# Side-Chain Choices in a Nanobody Against Vsr

Target, the bacterial DNA mismatch endonuclease Vsr: MADIKGKDTKPEMILRKGLHRLGFRYRLHDRNLPGKPDMVFPRYKAVIFAYGCFWNGHSCHLFKWPSSSEEIWHTKIERNMKVDKQNIIWLQEMGWRTGIVWECALKGKYKINREEVIELCAQWLQTTDMTSIEIGGQC

Starting nanobody: DVQLVESGGGLVQPGGSLRLSCAASESIDRRKLMAWYRQGPGEQRELVAVILGEHHTLYADSVKGRFTISRDNAKNMVYLLMSNLRPEDTAVYYCNRTRKDPWGQGTQVTVSS

Modelled complex:
């Protein structure tokens, strides 16, 4: 459970290493921005979040509502979903472009080739006429 | 290197529709990203639409809801269906996998009011 949400999750590291290899430079977990985005790209006025599907309540094959102690877990997951949405809204109001890459895009049955995910992020970063991007697995 | 040939452009009135085609010289792996780009007069080439896999599509904000990207891997084709066209959509349109292939000549779309 604890290893699903951390600063340096496996999906986050895949993205960081891939984008750095392509020549992108970024700041990590800027505390002054809503949601402390996993990567901050000031040159492109953009941020990228690497979301865990369980803790952030992604509607995909990796997420299932917990069956026991349901009220407690539902409250925690629903709070995370609400906070995530609000952070995106605040970032966009501040003029930031926002990208989300879900865990299921990089792990599991419906994962996308990691090089394609990295390249899509790179193209999105360079495209100002694309305010947001959300990349999940290919269900 | 994959060679890509764009076609289907033309002159249309605002509100019109066009279907662009992109023929690839070799089989397109359905797991690979395919994209349409456009370049207006005096502008840089910009991403318009992306298809990854069979159904994962992304669009520039300015074309969302009006353009549809699709692919037919058996025919090595990628398509861009453009509807409700505006003068601002005037550009040369190109297809490419990720800017890694040689660019084709593109196909001109002109929307004249």
């Amino acid at each position: 459970m604890a290893d699903i949400k951390g600063k340096d999750t496996k999906p986050e590291m895949i993205l960081r290493k891939g984008l750095h290899r392509l020549g992108f430079r970024y700041r990590l977990h800027d505390r002054n921005l809503p949601g402390k985005p996993d990567m901050v790209f000031p040159r492109y006025k953009a941020v990228i979040f690497a979301y865990g599907c369980f803790w952030n309540g992604h509607s995909c094959h990796l997420f299932k509502w917990p069956s026991s102690s349901e009220e407690i877990w539902h409250t925690k997951i629903e709070r995370n979903m609400k906070v995530d949405k609000q952070n995106i809204i605040w970032l966009q109001e501040m003029g930031w472009r926002t990208g989300i890459v879900w865990e299921c895009a990089l792990k599991g049955k419906y994962k996308i080739n990691r090089e394609e995910v990295i390249e899509l992020c790179a193209q999105w970063l360079q495209t100002t006429d694309m305010t947001s991007i959300e990349i999940g697995g290919q269900c | 290197d994959v060679q890509l040939v764009e076609s289907g452009g033309g002159l249309v009135q605002p509100g019109g529709s066009l279907r662009l085609s992109c023929a690839a010289s070799e089989s397109i792996d359905r797991r690979k990203l395919m994209a349409w780009y456009r370049q207006g007069p005096g502008e840089q080439r910009e991403l318009v639409a992306v298809i990854l896999g069979e159904h994962h599509t992304l669009y520039a904000d300015s074309v969302k809801g009006r353009f549809t990207i699709s692919r037919d891997n058996a025919k090595n084709m990628v398509y861009l269906l453009m509807s409700n066209l505006r003068p601002e959509d005037t550009a040369v349109y190109y297809c490419n996998r990720t800017r890694k292939d040689p660019w084709g000549q593109g196909t001109q779309v002109t929307v004249s009011s």

The site lies near the target's C-terminus: a helix bearing Glu116, Glu119, Leu120 and Gln123, a strand from Ser132 to Ile135, and neighboring loops. Numbering is sequential along each chain, rather than by an antibody scheme.

All structures and binding effects here are computed predictions, not measurements. Each mutant is built from and compared with the best design so far, the incumbent. Substitutions are always in the nanobody.

## CDR2 and its neighbors

The first mutant changes leucine 52 to isoleucine, glycine 53 to proline, tyrosine 59 to arginine and arginine 99 to lysine. Leu52 rests against target Ile112, while the others graze target Gln138, Met130 and Gln123, respectively. Predicted affinity decreases sharply. No reliable binding pose emerges; proline may restrict the loop's backbone, but its effect is not isolated.

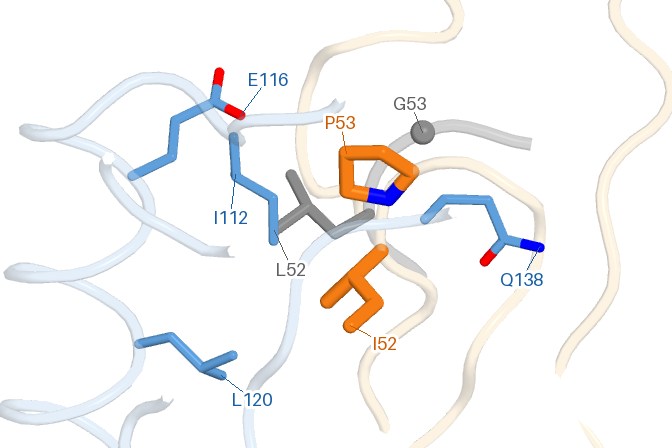
Leucine 52 to isoleucine and glycine 53 to proline near target Ile112 and Gln138, with old side chains gray, new ones orange and target residues blue. Dashes in these pictures mark polar contacts in a single prediction; the text follows the consensus of the predictions, so the two can differ.

Leucine 52 to isoleucine next accompanies arginine 31 to lysine, histidine 56 to methionine and tyrosine 59 to histidine. Arg31 brushes target Glu116, and His56 lies against target Gly136 and Gln138. The mutant ranks lower. Its placement is uncertain, so contacts cannot explain why.

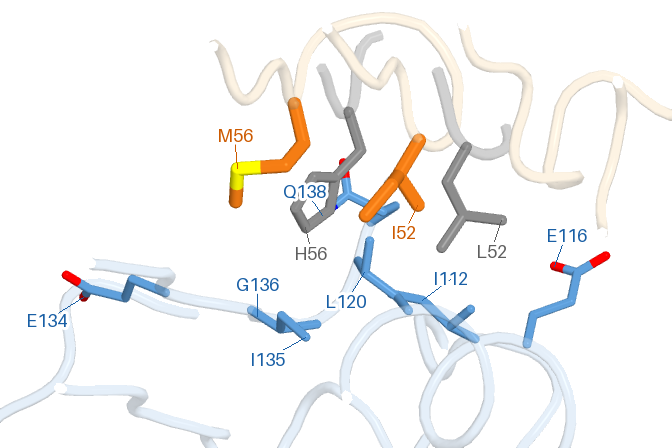
Histidine 56 to methionine and leucine 52 to isoleucine near target Ile112, Gly136 and Gln138.

Leu33 sits against target Glu116 and Leu120. Changing leucine 33 to threonine, glycine 53 to serine, tyrosine 59 to threonine and arginine 99 to lysine is predicted to destabilize the complex greatly. The model finds no convincing pose. Threonine offers less nonpolar surface than leucine, one possible cost.

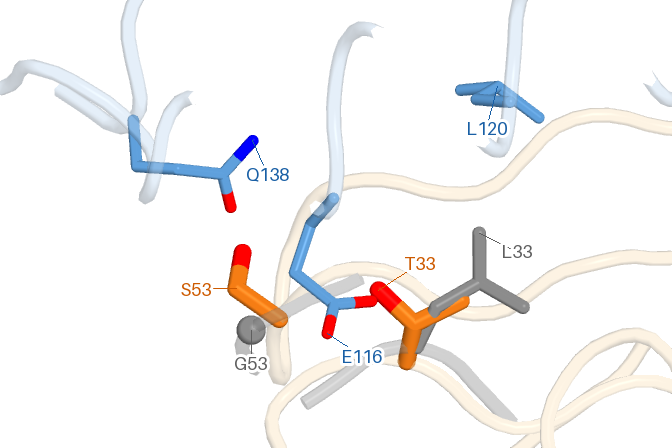
Leucine 33 to threonine and glycine 53 to serine, overlaid on the incumbent's pose, with target Glu116, Leu120 and Gln138.

Lys32 forms a salt bridge with target Glu116, and Val50 touches target Leu120. Lysine 32 to aspartate, valine 50 to isoleucine and leucine 52 to valine together have a strongly negative predicted effect. The pose is unresolved, though an aspartate facing glutamate could replace attraction with repulsion.

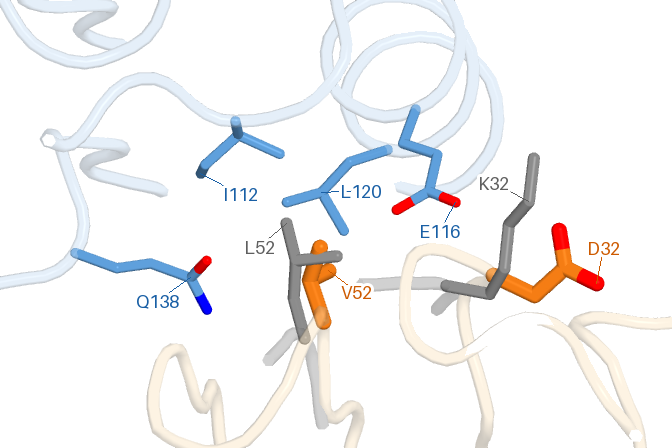
Leucine 52 to valine and lysine 32 to aspartate near target Ile112 and Glu116.

Another mutant combines lysine 32 to tyrosine, leucine 52 to threonine and tyrosine 59 to isoleucine, again altering the partners of target Glu116, Ile112 and Met130. It ranks much lower, without a dependable pose. Losing both a charge and some hydrophobic surface may contribute.

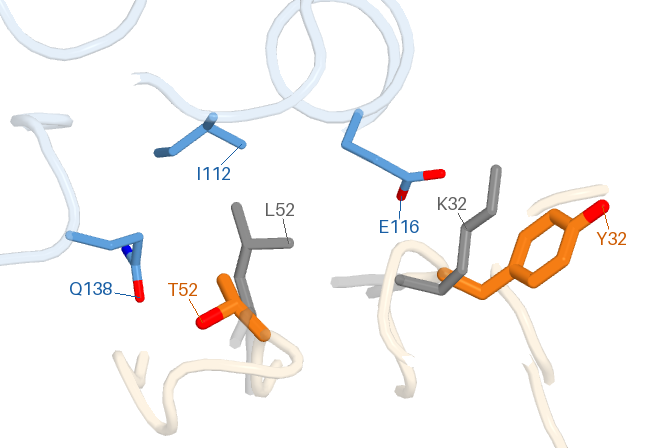
Leucine 52 to threonine and lysine 32 to tyrosine, overlaid on the incumbent's pose, with target Ile112, Glu116 and Gln138.

## The target helix

Arginine 31 to histidine, tyrosine 59 to phenylalanine, arginine 99 to leucine and lysine 100 to tyrosine replace residues with only glancing or unsteady target contacts. Predicted affinity is essentially unchanged. Leu99's backbone hydrogen-bonds to target Glu119, and Gly53 and His56 also gain hydrogen bonds, but the new side chains at most skim the target, which may explain the tolerance.

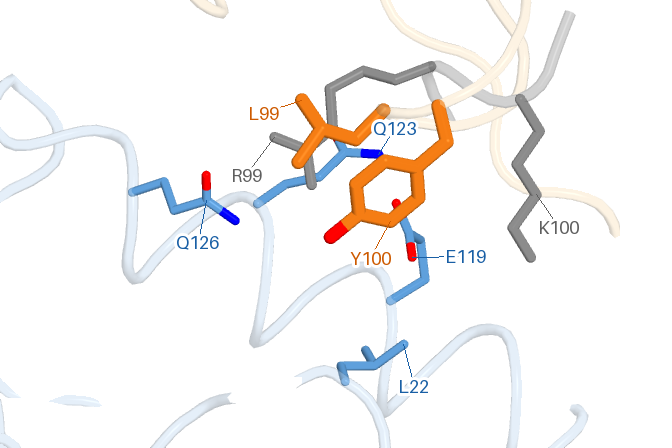
Arginine 99 to leucine and lysine 100 to tyrosine near target Leu22, Glu119 and Gln123.

Lys32, Leu33 and Thr98 all meet the helix, Thr98 at target Glu119. Changing lysine 32 to asparagine, leucine 33 to arginine, tyrosine 59 to leucine and threonine 98 to asparagine is predicted to diminish binding. No trustworthy pose results; a charged arginine may sit poorly against target Leu120.

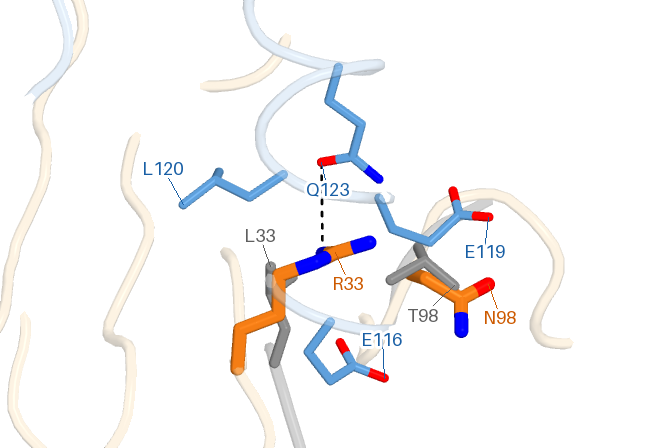
Leucine 33 to arginine and threonine 98 to asparagine near target Glu116, Glu119 and Leu120.

Lysine 32 to tyrosine, leucine 33 to alanine and valine 50 to threonine alter the residues covering target Glu116 and Leu120. The predicted effect is heavily negative. The pose is again uncertain, and smaller or more polar side chains plausibly leave that leucine poorly covered.

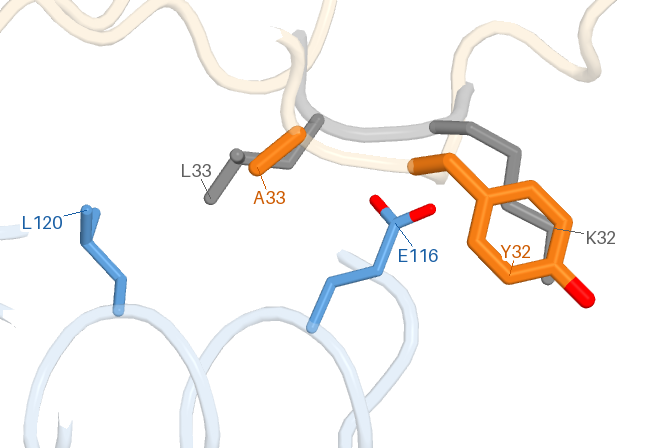
Lysine 32 to tyrosine and leucine 33 to alanine beside target Glu116 and Leu120.

A single substitution, leucine 33 to isoleucine, reshapes the side chain lying on target Glu116 and Leu120. It is predicted to boost binding greatly, and this mutant becomes the incumbent. Ile33 keeps both contacts, reaches target Ile112 and hydrogen-bonds through its backbone to Glu116. Lys32 loses its salt bridge and Leu52 leaves target Ile112, while Tyr37 settles against target Gln123. Because leucine and isoleucine are isomers, the gain probably reflects shape: branching nearer the backbone seems to suit this surface.

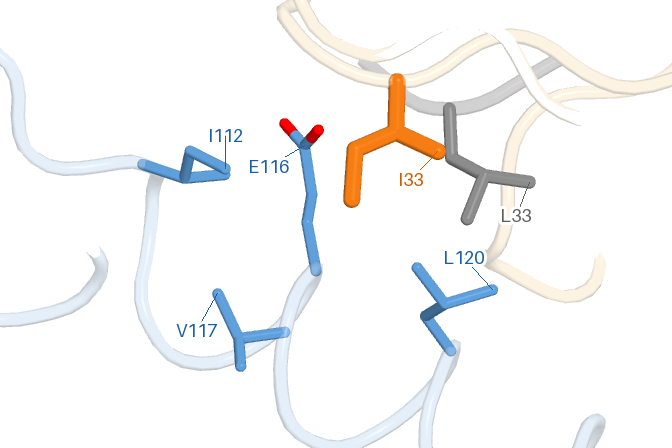
Leucine 33 to isoleucine among target Ile112, Glu116, Val117 and Leu120.

In this incumbent, Arg31 makes the salt bridge to target Glu116. Arginine 31 to glutamate, isoleucine 33 to tyrosine and tyrosine 59 to threonine give a mutant that ranks far lower. No pose is well supported; charge repulsion and an oversized ring at 33 are both plausible causes.

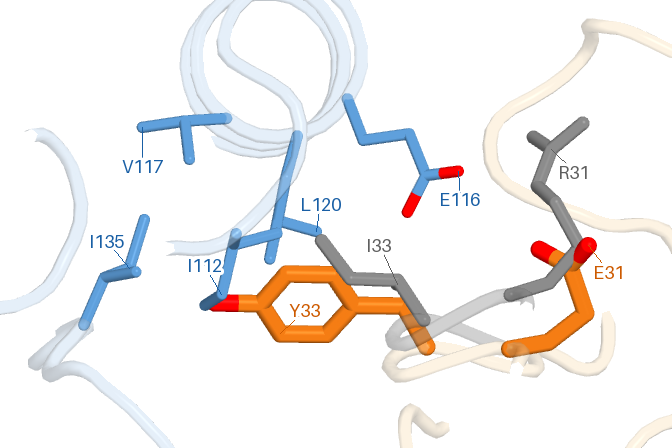
Isoleucine 33 to tyrosine and arginine 31 to glutamate near target Ile112, Glu116 and Leu120.

## The strand, tail and adjoining helix

Leu52 now contacts target Ile135 and Gln138, Leu58 target Ile133, Thr98 target Glu119 and Gln123, and Arg99, faintly, target Glu119. The next mutant changes leucine 52 to methionine, leucine 58 to tyrosine, threonine 98 to asparagine and arginine 99 to glutamine. Predicted affinity decreases steeply. The nanobody shifts: Met52 and Tyr58 meet target Met130, while Asn98 and Gln99 hydrogen-bond to target Thr127 and Asp129, respectively. These contacts apparently cannot compensate for Ile33 leaving target Ile112 and His56 leaving target Gln138.

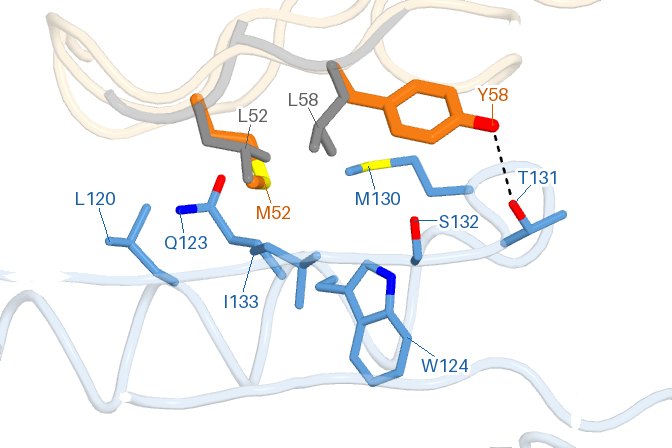
Leucine 52 to methionine and leucine 58 to tyrosine near target Met130 and Ile133, with the old binder overlaid on the new pose.

Arginine 31 to aspartate, isoleucine 33 to methionine and arginine 99 to glutamine revisit the residues facing target Ile112, Glu116, Glu119 and Leu120. They are predicted to destabilize the complex severely. Met33 retains target Leu120 but loses Ile112, and Leu52 and His56 release target Gln138. Lys32 takes over the salt bridge from position 31, so that pairing alone seems insufficient.

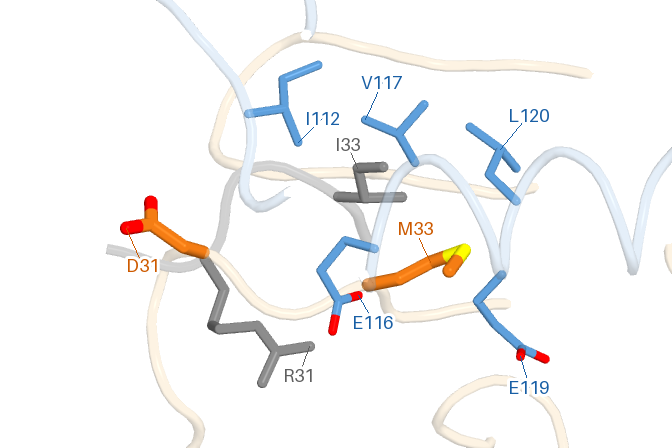
Isoleucine 33 to methionine and arginine 31 to aspartate near target Ile112, Glu116 and Leu120.

Glycine 53 to serine, tried alone, changes a residue that only grazes target Gln138. The mutant ranks much lower and has no credible pose. So slight a contact cannot explain this; the loop may need a backbone conformation or tight clearance that favors glycine. This could also contribute to the earlier results with proline and serine here.

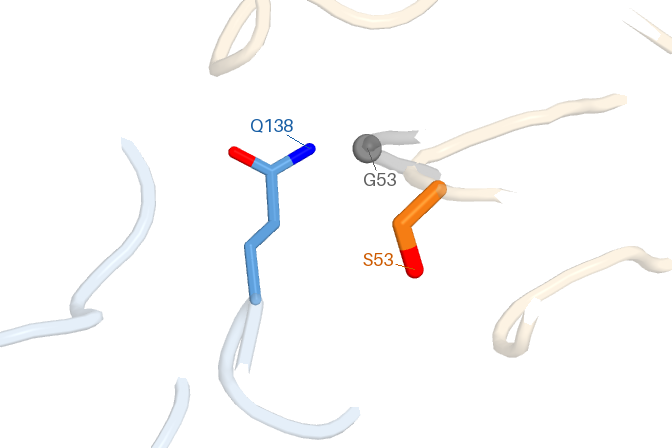
Glycine 53 to serine beside target Gln138.

Lys32 touches target Ile112 and hydrogen-bonds to the backbone of target Gln138, Leu58 rests on target Ile133, and Lys100 has no steady partner. Lysine 32 to alanine, leucine 58 to asparagine and lysine 100 to arginine are together predicted to stabilize the complex, and all are carried forward. Ala32 makes little contact, but Arg100 forms a salt bridge with target Glu116. Asn58 keeps the Ile133 contact and, along with His56, hydrogen-bonds to the backbone of target Glu134, while Arg30 and Arg31 bond to the backbone of the target's tail. An amide suits an exposed strand edge, although no substitution can be credited individually.

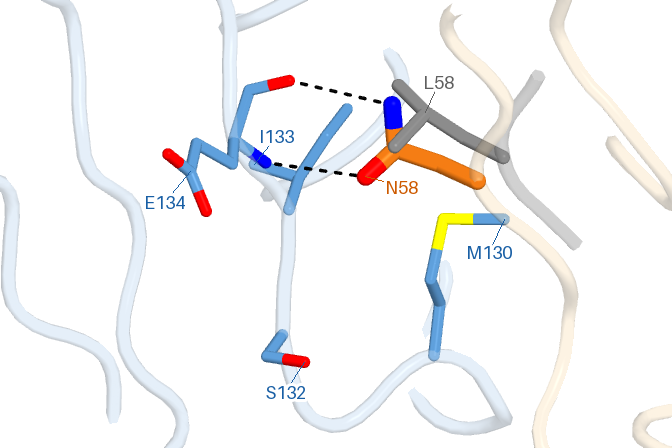
Leucine 58 to asparagine beside target Ser132, Ile133 and Glu134.

Arginine 31 to isoleucine, leucine 52 to isoleucine, histidine 55 to serine and threonine 98 to leucine follow. Arg31 contacts target Tyr110 and Gln138, Leu52 target Ile135 and Gln138, and His55 nothing steadily; Thr98's backbone bonds to target Gln123. Predicted affinity increases, giving a new incumbent. Ile52 adds target Ile112, and Leu98 keeps the backbone bond while spreading across target Glu116, Glu119 and Leu120. Ile31 and Ser55 have no lasting partners. Broader nonpolar packing probably outweighs the hydrogen bonds lost at positions 30, 31 and 33. Ile52 also appeared in two lower-ranked mutants, so its value may depend on context.

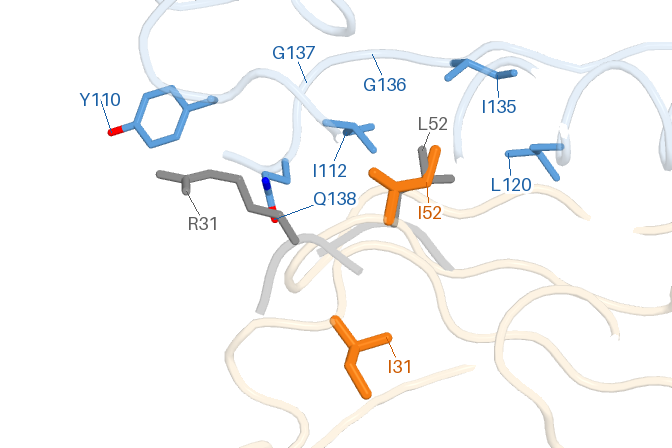
Leucine 52 to isoleucine and arginine 31 to isoleucine near target Tyr110, Ile112, Ile135 and Gln138.

Histidine 56 to asparagine replaces a residue that lies against target Glu134 and bonds to its backbone. The predicted effect is neutral, and His56 stays. Asn56 only skims target Glu134 through Gly137, while Ile52 gains target Leu120, perhaps offsetting the lost bond.

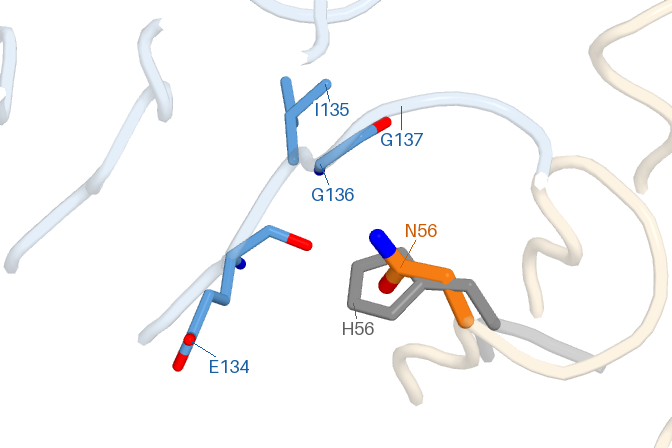
Histidine 56 to asparagine alongside target Glu134, Ile135, Gly136 and Gly137.

## The whole interface

The best design combines Ile31, Ala32, Ile33, Ile52, Ser55, Asn58, Leu98 and Arg100. It ranks far above the start, with a confidently modeled interface.

Its sequence: DVQLVESGGGLVQPGGSLRLSCAASESIDRIAIMAWYRQGPGEQRELVAVIIGESHTNYADSVKGRFTISRDNAKNMVYLLMSNLRPEDTAVYYCNRLRRDPWGQGTQVTVSS

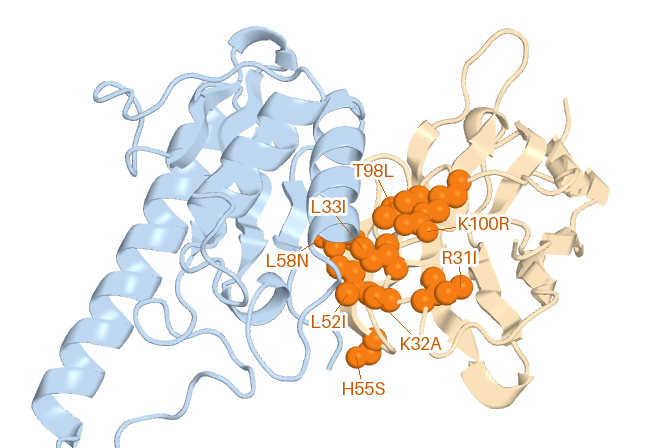
The final complex, with the target pale blue, the nanobody pale orange and side chains that differ from the start as orange spheres.

The predictions favor aliphatic side chains over target Ile112, Leu120 and Ile135, supplied by nanobody Ile33, Val50, Ile52 and Leu98. Isoleucine at 33 is the only improvement established by a single substitution. Around this core, they favor a positive charge near target Glu116, here Arg100, and hydrogen-bonding side chains along the Glu134 backbone, here Asn58 and the more replaceable His56. Framework contacts persist from the start, though untested by substitution: Tyr37 with target Gln123, Leu47 with Met130, and residues 60 to 62 with the loop from Asp129 to Thr131.

The predictions favor keeping Gly53, despite its slight contact. They also argue against acidic residues at 31 or 32, and against small, polar, aromatic or long flexible side chains at 33, although these were tried only in combinations.